A nanobody against a Raineyella thioredoxin, one variant at a time

The surface this nanobody covers on thioredoxin from Raineyella is made mostly of loops. One carries a tryptophan beside the active-site cysteines, and two others offer stretches of backbone for hydrogen bonding. The binder meets them mainly with CDR3, its third antigen-binding loop.

Target sequence: MENPTLDAVTDTTFAERVLAAEVPVLVDYWATWCSPCRQLDPILEELAVRYRDRVRFLRLDTDANAVTPDAQRVRGVPTVQIFVAGQEVRRFQGAKTKRELQDAVESVLA

Starting nanobody: QVQLQESGGGLVQPGGSLRLSCAASGLLSNIEAMSWYRQAPGKERELVATTESEGGRTQYADSVKGRFTISRDNAKNTVSLQMNSLKPEDTAVYYCNLERSEGDFIPFYWGQGTQVTVSS

Structure prediction before any mutation:
């Protein structure tokens, strides 16, 4: 792993990288114009490093990818989903604190 | 709660013009952007034009630059799309989109769409 920056996921890679993943996956739905999304960036980058190899952290640009947000009933940004074995187990809307996000990640690893 | 009401779609010959309108109602504080998207049969929904609030940018898809103009009437909370020099490939359902801030969350609001058909 070279850089803690979150990897992108797209409409064409979502099934492989999220739904078929063998580790829990956190998906961050964002847009460049979304100021509250920027509050999450450093938190998610820190957590991606902390949980490297245990949880996959991905980011989906909702302006560039419309199919997945519609199919996942994502109603706005920022939205975070956590998947385990292809099933959504957690969902958050809005900018959350590091404690809230870390607690959610820990809950799917226990 | 925000509601979007689209109008102005219809059938037009190639080279013709249409003007789409979208009226927003409900809780309209803190609008970030209003946009038009379209989805042709068998294709992905794509951004056509967007206009950001208060001194923000106006942007167009390359395929419509020079032919389409987005405009916004803040007093009436309406966004319009003037479509000139229409081509058969502009045939699609056109959707109005509004993005407003709700604290730390910016929900997506969509209209139900209006059909534009360009055929001879």
């Amino acid at each position: 792993m070279e850089n803690p920056t979150l990897d992108a996921v797209t409409d064409t890679t979502f099934a492989e990288r999220v739904l078929a993943a063998e580790v829990p996956v956190l998906v961050d739905y964002w847009a460049t114009w979304c100021s509250p999304c920027r509050q999450l960036d450093p938190i998610l980058e820190e957590l991606a490093v902390r949980y490297r190899d245990r949880v996959r952290f991905l980011r989906l640009d909702t302006d560039a990818n419309a199919v997945t947000p519609d199919a996942q009933r994502v109603r706005g940004v920022p939205t975070v989903q956590i998947f385990v074995a292809g099933q959504e187990v957690r969902r958050f809307q809005g900018a959350k604190t590091k404690r809230e996000l870390q607690d959610a990640v820990e809950s799917v690893l226990a | 709660q925000v509601q979007l009401q689209e109008s102005g779609g219809g059938l037009v010959q190639p080279g013709g013009s249409l003007r789409l309108s979208c009226a927003a109602s409900g809780l309209l504080s803190n609008i970030e952007a209003m946009s038009w998207y379209r989805q042709a049969p068998g294709k992905e929904r794509e951004l056509v034009a967007t206009t950001e609030s208060e001194g923000g940018r106006t942007q167009y898809a390359d395929s419509v630059k020079g032919r389409f103009t987005i405009s916004r009437d803040n007093a009436k909370n309406t966004v319009s799309l003037q479509m000139n020099s229409l081509k058969p490939e502009d045939t699609a359902v056109y959707y109005c989109n509004l993005e407003r801030s709700e604290g730390d969350f910016i929900p997506f609001y969509w209209g139900q769409g209006t059909q534009v058909t360009v055929s001879s």

All structures and binding outcomes here are computed predictions, not experimental measurements. Residues are numbered sequentially along each chain, without an antibody numbering scheme. All replacements are in the binder, and each variant is built on and compared with the reference, the best design so far.

What does p.Ile106Val + p.Phe108Trp do? In CDR3, Ile106 rests against target Trp33, Cys34 and Pro36, while Phe108 covers target Thr62 and Val74 through Val77. Their backbones hydrogen-bond to target Val77 and Arg75, respectively.

Result: The variant is superior by the score and becomes the reference. Both bonds survive, Val106 gives up target Cys34, and Trp108 adds target Pro69. The larger ring may cover this patch more fully, though the two replacements share the credit.

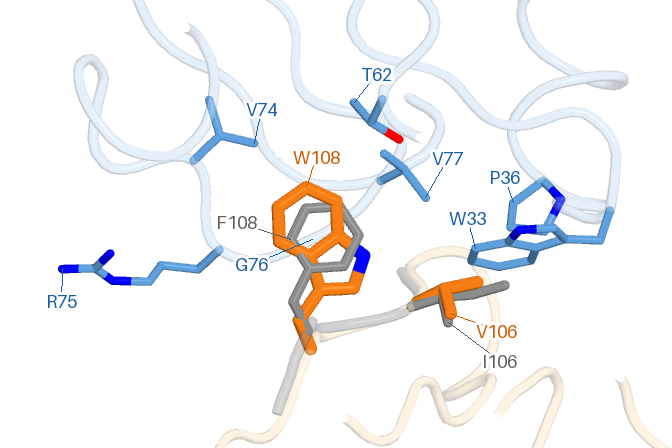
The binder's p.Ile106Val + p.Phe108Trp beside target Trp33, Pro36 and Arg75, with old side chains gray, new ones orange and target residues blue. These views use one predicted model apiece and draw its polar contacts as dashes; the text goes by what most predictions agree on, which may be fewer bonds.

How does p.Asp104Lys + p.Phe105Leu fare? Asp104 touches target Gly94 and Ala95, bonding to the latter's backbone. Phe105 lies across target Gly76, Val77, Pro78, Gln93 and Gly94.

Result: It is far inferior, and the model cannot place it reliably. Either the charge reversal or the missing ring could be responsible.

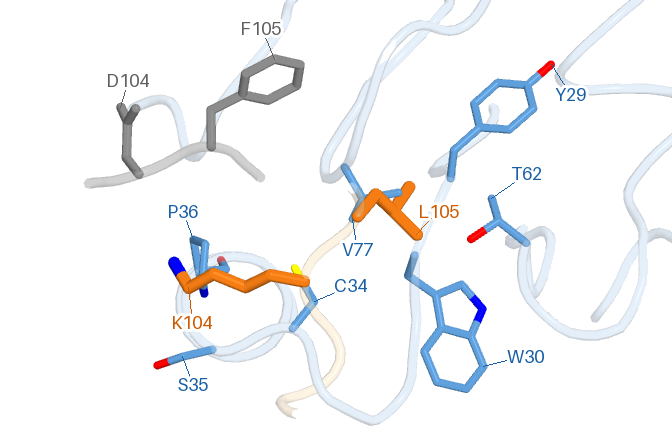
The p.Asp104Lys + p.Phe105Leu variant laid onto the earlier pose, with target Cys34, Pro36 and Val77.

What about p.Phe105Ile + p.Pro107Asp? Next to Phe105, Pro107 only grazes target Arg75 and Gly76.

Result: The score marks this as far inferior, with no dependable binding geometry. A branched side chain may be a poor substitute for a flat ring, and losing proline may loosen the loop.

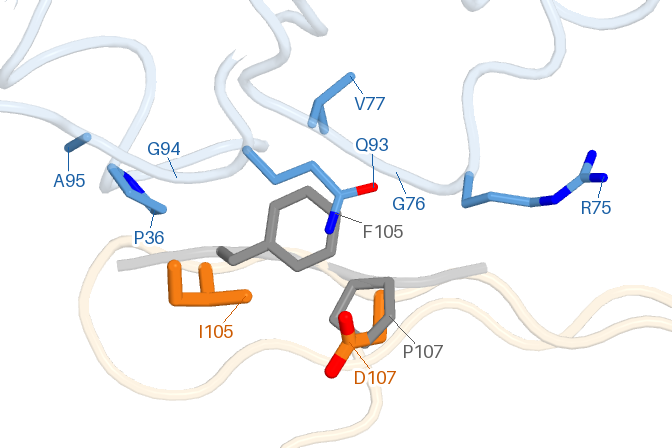
The p.Phe105Ile + p.Pro107Asp variant laid onto the earlier pose, near target Arg75, Gly76 and Val77.

What happens with p.Phe105Met alone? A flexible hydrophobic chain replaces the ring spanning target Gly76 and Gly94.

Result: The variant is inferior, and its placement is uncertain. Hydrophobicity alone seems insufficient. Glycines leave the target's backbone exposed, and a flat ring probably lies on it more snugly.

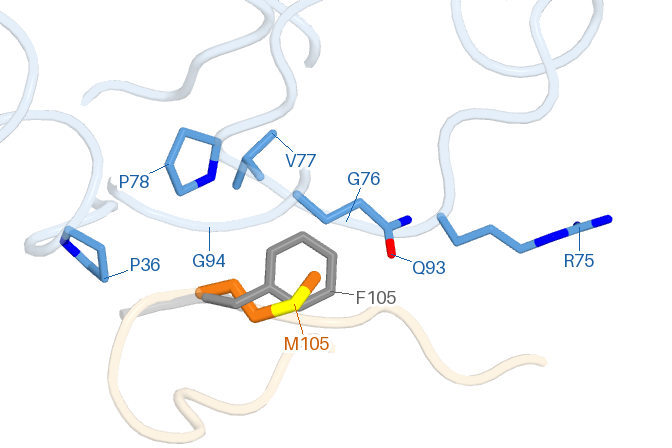
The p.Phe105Met replacement near target Gly76, Val77 and Gly94.

How does p.Phe105His + p.Trp108Ile compare? This changes both rings that flank target Gly76 and Val77.

Result: It comes out far inferior, without a trustworthy model of the complex. Both side chains shrink, so lost hydrophobic surface is a plausible cause.

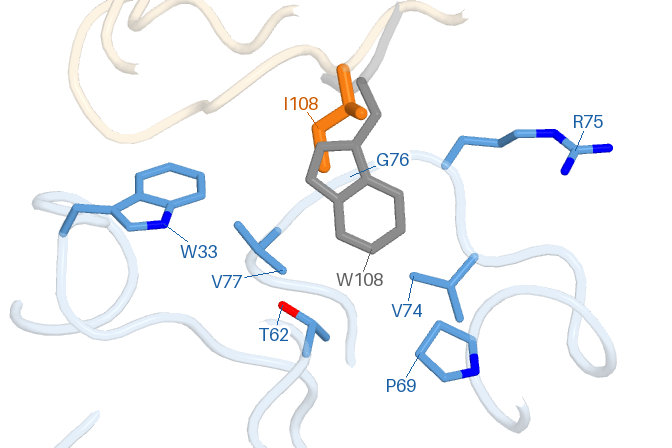
The p.Trp108Ile replacement, laid onto the earlier pose, near target Thr62, Val74 and Arg75.

And p.Asp104Phe + p.Phe105Asn? The phenyl ring moves one position back, to the residue touching target Gly94 and Ala95.

Result: By the score this is far inferior, and how it would sit is unclear. A ring at 104 apparently does not make up for a small polar residue at 105.

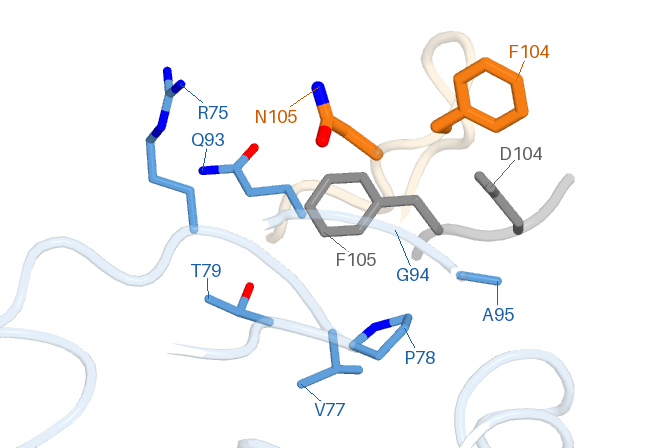
The p.Asp104Phe + p.Phe105Asn pair near target Gln93, Gly94 and Ala95.

What does p.Glu99Lys change? Glu99, in CDR3, leans on target Trp33, with its negative charge close to that of target Asp63.

Result: The variant is far superior and takes over as the reference. Lys99 still touches target Trp33. Elsewhere, binder Asp104 gains a hydrogen bond to the target's Ala95 backbone, and Trp108 loses target Pro69. No salt bridge appears, so relief of repulsion is the likeliest explanation.

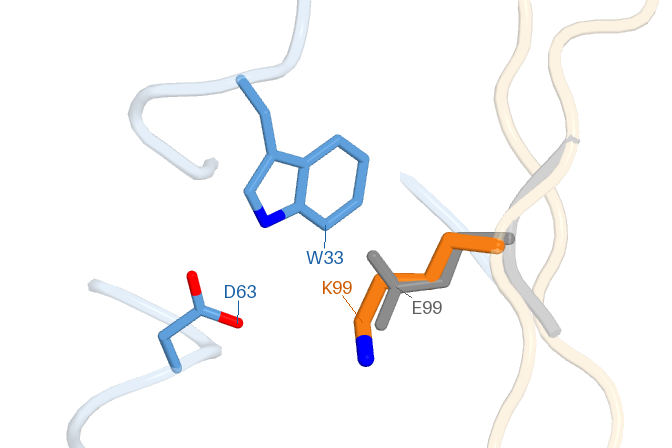
The p.Glu99Lys replacement beside target Trp33 and Asp63.

What follows from p.Glu52Tyr + p.Pro107Gln? Glu52, in CDR2, also touches target Trp33 and sits near Asp63. Pro107 makes little contact.

Result: This pair is inferior. Tyr52 keeps target Trp33 and Gln107 settles against target Arg75, but binder Glu32 loses target Trp33 and Val106 loses target Pro36. The disturbed packing may outweigh any relief from removing the charge.

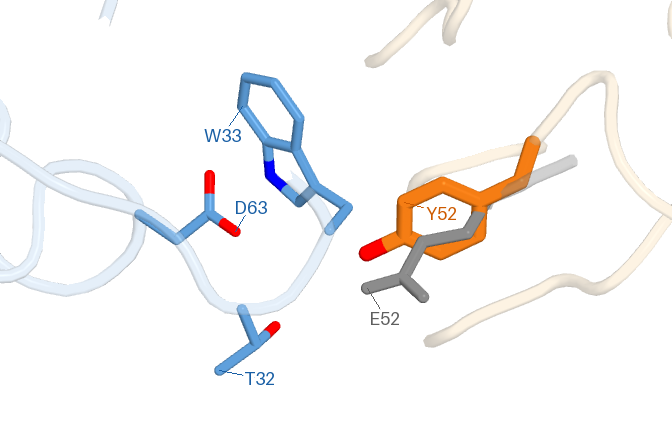
The p.Glu52Tyr replacement beside target Thr32, Trp33 and Asp63.

Where does p.Pro107Tyr + p.Trp108Phe land? Pro107 skims the target loop that Trp108 covers from Val74 to Val77.

Result: The score rates it inferior. Tyr107 makes hardly any contact, and Phe108 misses target Val74, although Phe105 picks up target Arg75. The smaller ring or the loss of proline's stiffness could account for it.

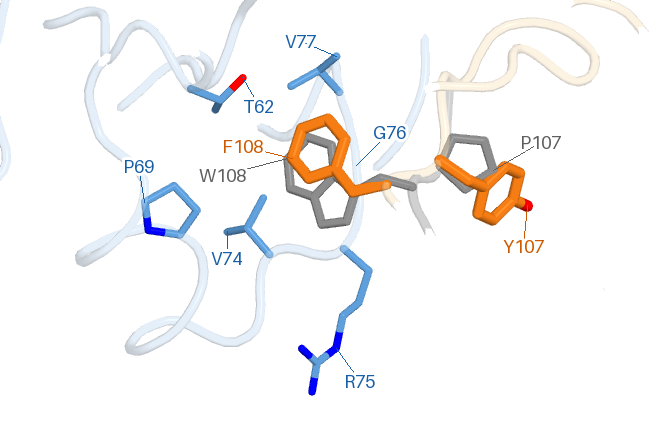
The p.Pro107Tyr + p.Trp108Phe pair near target Val74, Arg75 and Gly76.

What comes of p.Glu52Lys + p.Val106Asp? Glu52 lies near target Asp63, and Val106 nestles against target Trp33 and Pro36.

Result: The variant proves far inferior. Lys52 has no lasting contact, binder Tyr37 loses target Ala66, and Asp104 loses target Gly94 and its added hydrogen bond. Asp106 keeps valine's contacts, but holding a charge against nonpolar rings is probably costly.

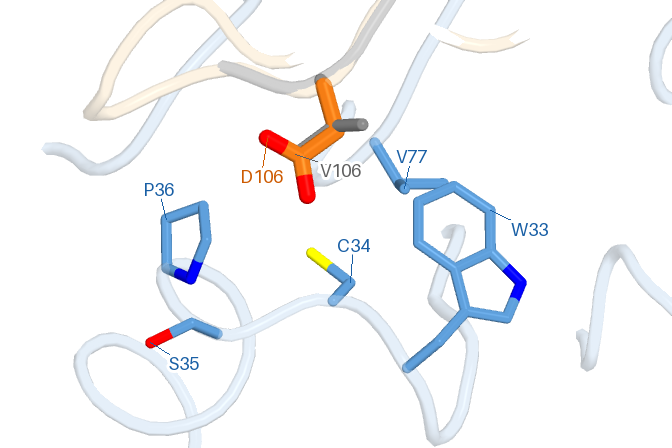
The p.Val106Asp replacement beside target Trp33, Pro36 and Val77.

How about p.Glu52Arg + p.Phe105Ser? One reverses the charge near target Asp63, and the other trims the side chain lying on target Gly76 and Gly94.

Result: It is far inferior by the score. Arg52 forms a salt bridge with target Asp63, but Ser105 scarcely reaches the surface. Binder Glu32 loses target Trp33, and Asp104 its added bond. The bridge seemingly cannot pay for so much lost packing.

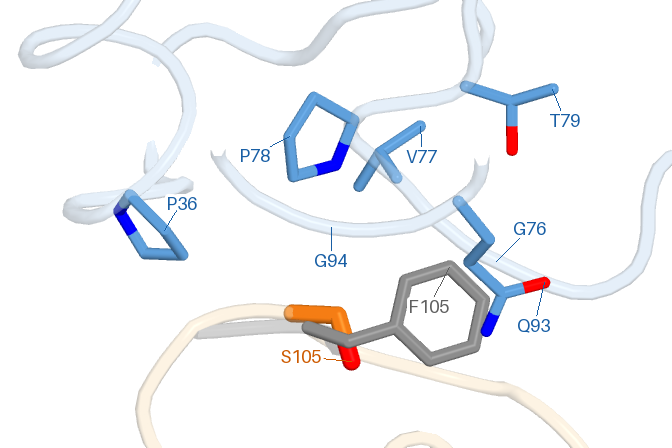
The p.Phe105Ser replacement near target Gly76, Val77 and Gly94.

What is the effect of p.Asp104Asn + p.Val106Ile? Asp104 bonds twice to target Ala95, and Val106 touches target Trp33 and Pro36.

Result: The variant is about level with the reference, which stays. Asn104 keeps both bonds, and Ile106 adds target Cys34. Unless the effects cancel, neither the charge at 104 nor one carbon at 106 matters much.

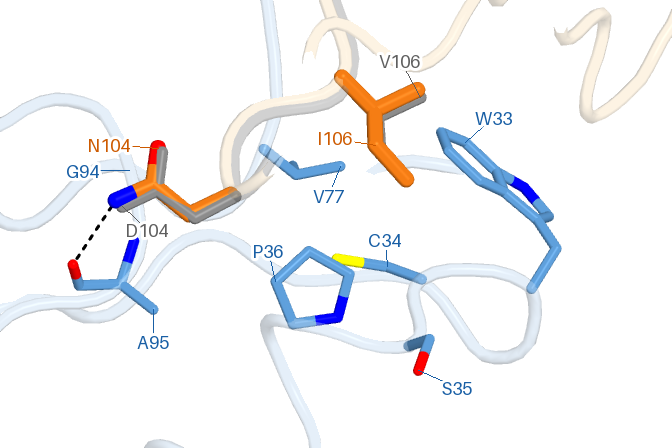
The p.Asp104Asn + p.Val106Ile pair near target Trp33, Cys34 and Ala95.

How does p.Phe105Trp + p.Trp108Gln do? Phe105 reaches target Val77 and Pro78, while Trp108 spreads over target Thr62 and Val74 through Val77.

Result: This one is far inferior. Trp105 gains target Arg75 but loses Val77 and Pro78, Gln108 keeps only its backbone bond, and Asp104 loses its added bond. Both rings' original packing likely matters.

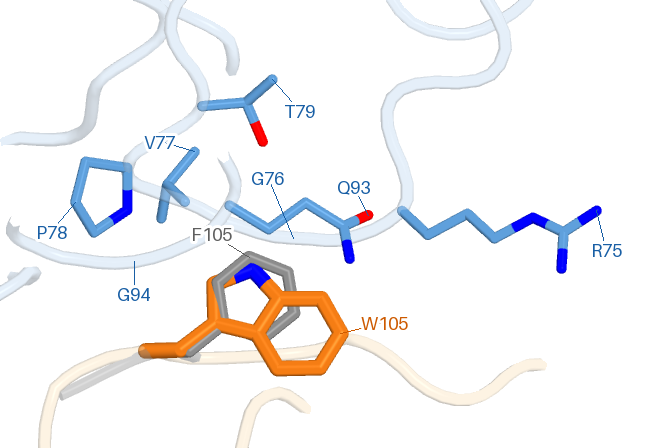
The p.Phe105Trp replacement near target Arg75, Gly76 and Gln93.

What about p.Val106Ile + p.Trp108His? The residue on target Pro36 grows, and the ring on target Thr62 and Val74 shrinks.

Result: The variant scores as inferior. Ile106 adds target Cys34, but His108 touches only target Arg75 and Gly76. Since Ile106 also appeared in the level variant, histidine's reduced coverage is the likelier cause.

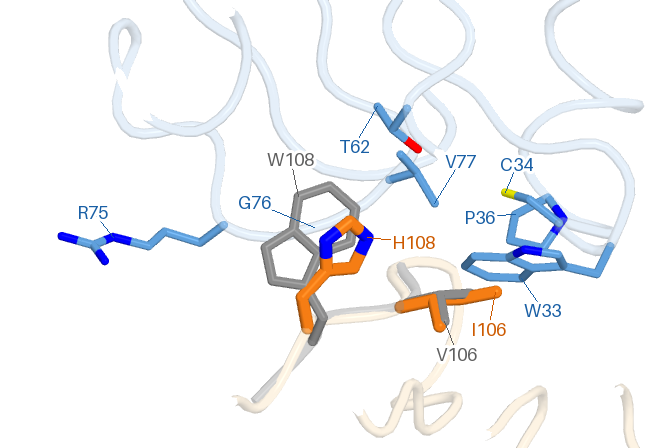
The p.Val106Ile + p.Trp108His pair near target Trp33, Arg75 and Gly76.

What does p.Ser53Thr + p.Asp104Ser do? Ser53, in CDR2, has no persistent target contact. Asp104 touches target Gly94 and bonds to Ala95.

Result: Superior by the score, this becomes the reference. Thr53 stays off the target. Ser104 keeps the backbone bond and rests on target Ala95, without the Gly94 contact or the added bond, and binder Tyr37 loses target Ala66. The contacts do not explain the gain.

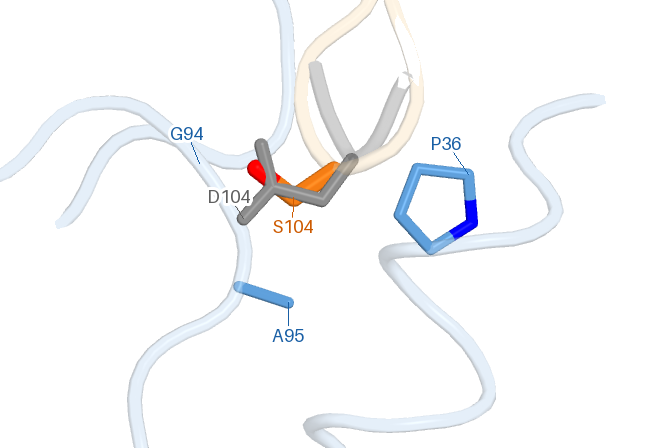
The p.Asp104Ser replacement near target Pro36, Gly94 and Ala95.

How does p.Lys99Pro + p.Phe105Met fare? Lys99 rests on target Trp33, and Phe105 spans target Gly76 through Pro78, Gln93 and Gly94.

Result: It is far inferior. Pro99 keeps target Trp33, but Met105 loses target Val77 and Pro78. New hydrogen bonds from binder Glu32 to target Ser35 and binder Tyr37 to target Asp63 do not rescue it. Methionine was already unfavorable alone, and proline may add strain.

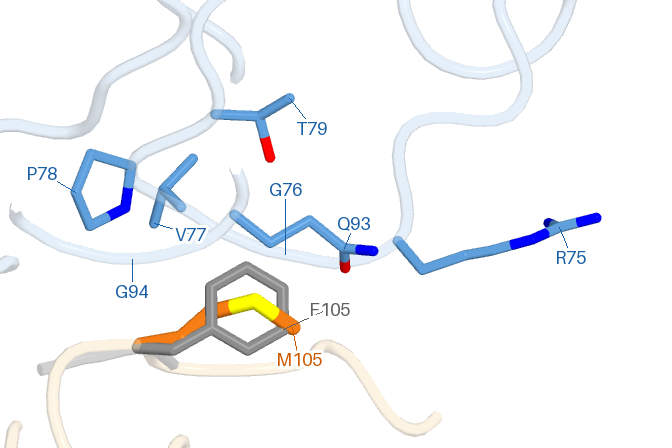
The p.Phe105Met replacement near target Gly76, Gln93 and Gly94.

The best design overall carries p.Ser53Thr + p.Glu99Lys + p.Asp104Ser + p.Ile106Val + p.Phe108Trp. It is far superior to the start by the score, and its interface is predicted with confidence.

Final nanobody: QVQLQESGGGLVQPGGSLRLSCAASGLLSNIEAMSWYRQAPGKERELVATTETEGGRTQYADSVKGRFTISRDNAKNTVSLQMNSLKPEDTAVYYCNLKRSEGSFVPWYWGQGTQVTVSS

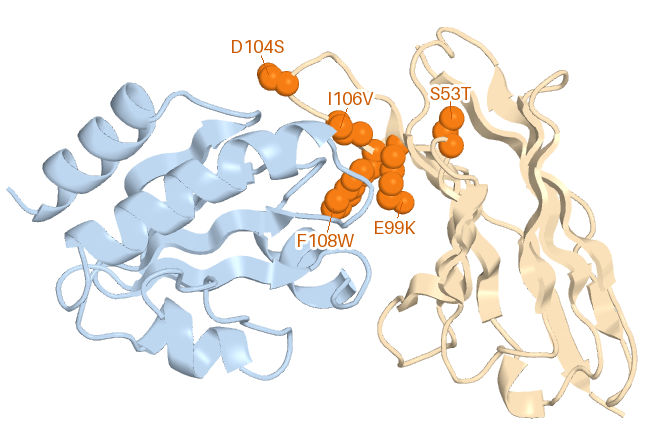
The final complex, with the target pale blue, the binder pale orange and side chains that differ from the start as orange spheres.

For this target, the predictions favor a CDR3 whose backbone at 104, 106 and 108 bonds to target Ala95, Val77 and Arg75. They favor phenylalanine at 105, across the target's glycines, and tryptophan at 108, reaching target Thr62 and Val74. Valine or isoleucine suits 106, against target Trp33 and Pro36. Lysine suits 99, near target Asp63, and a small polar residue suits 104.

The predictions argue against an acid at 99, a charge at 106, smaller side chains at 108 and replacing Phe105. Variants replacing binder Glu52 or Pro107 were also all inferior, though always with a second change. In the final model Glu52 hydrogen-bonds to target Thr32 and touches Trp33, so an acid near the target's Asp63 need not be a flaw.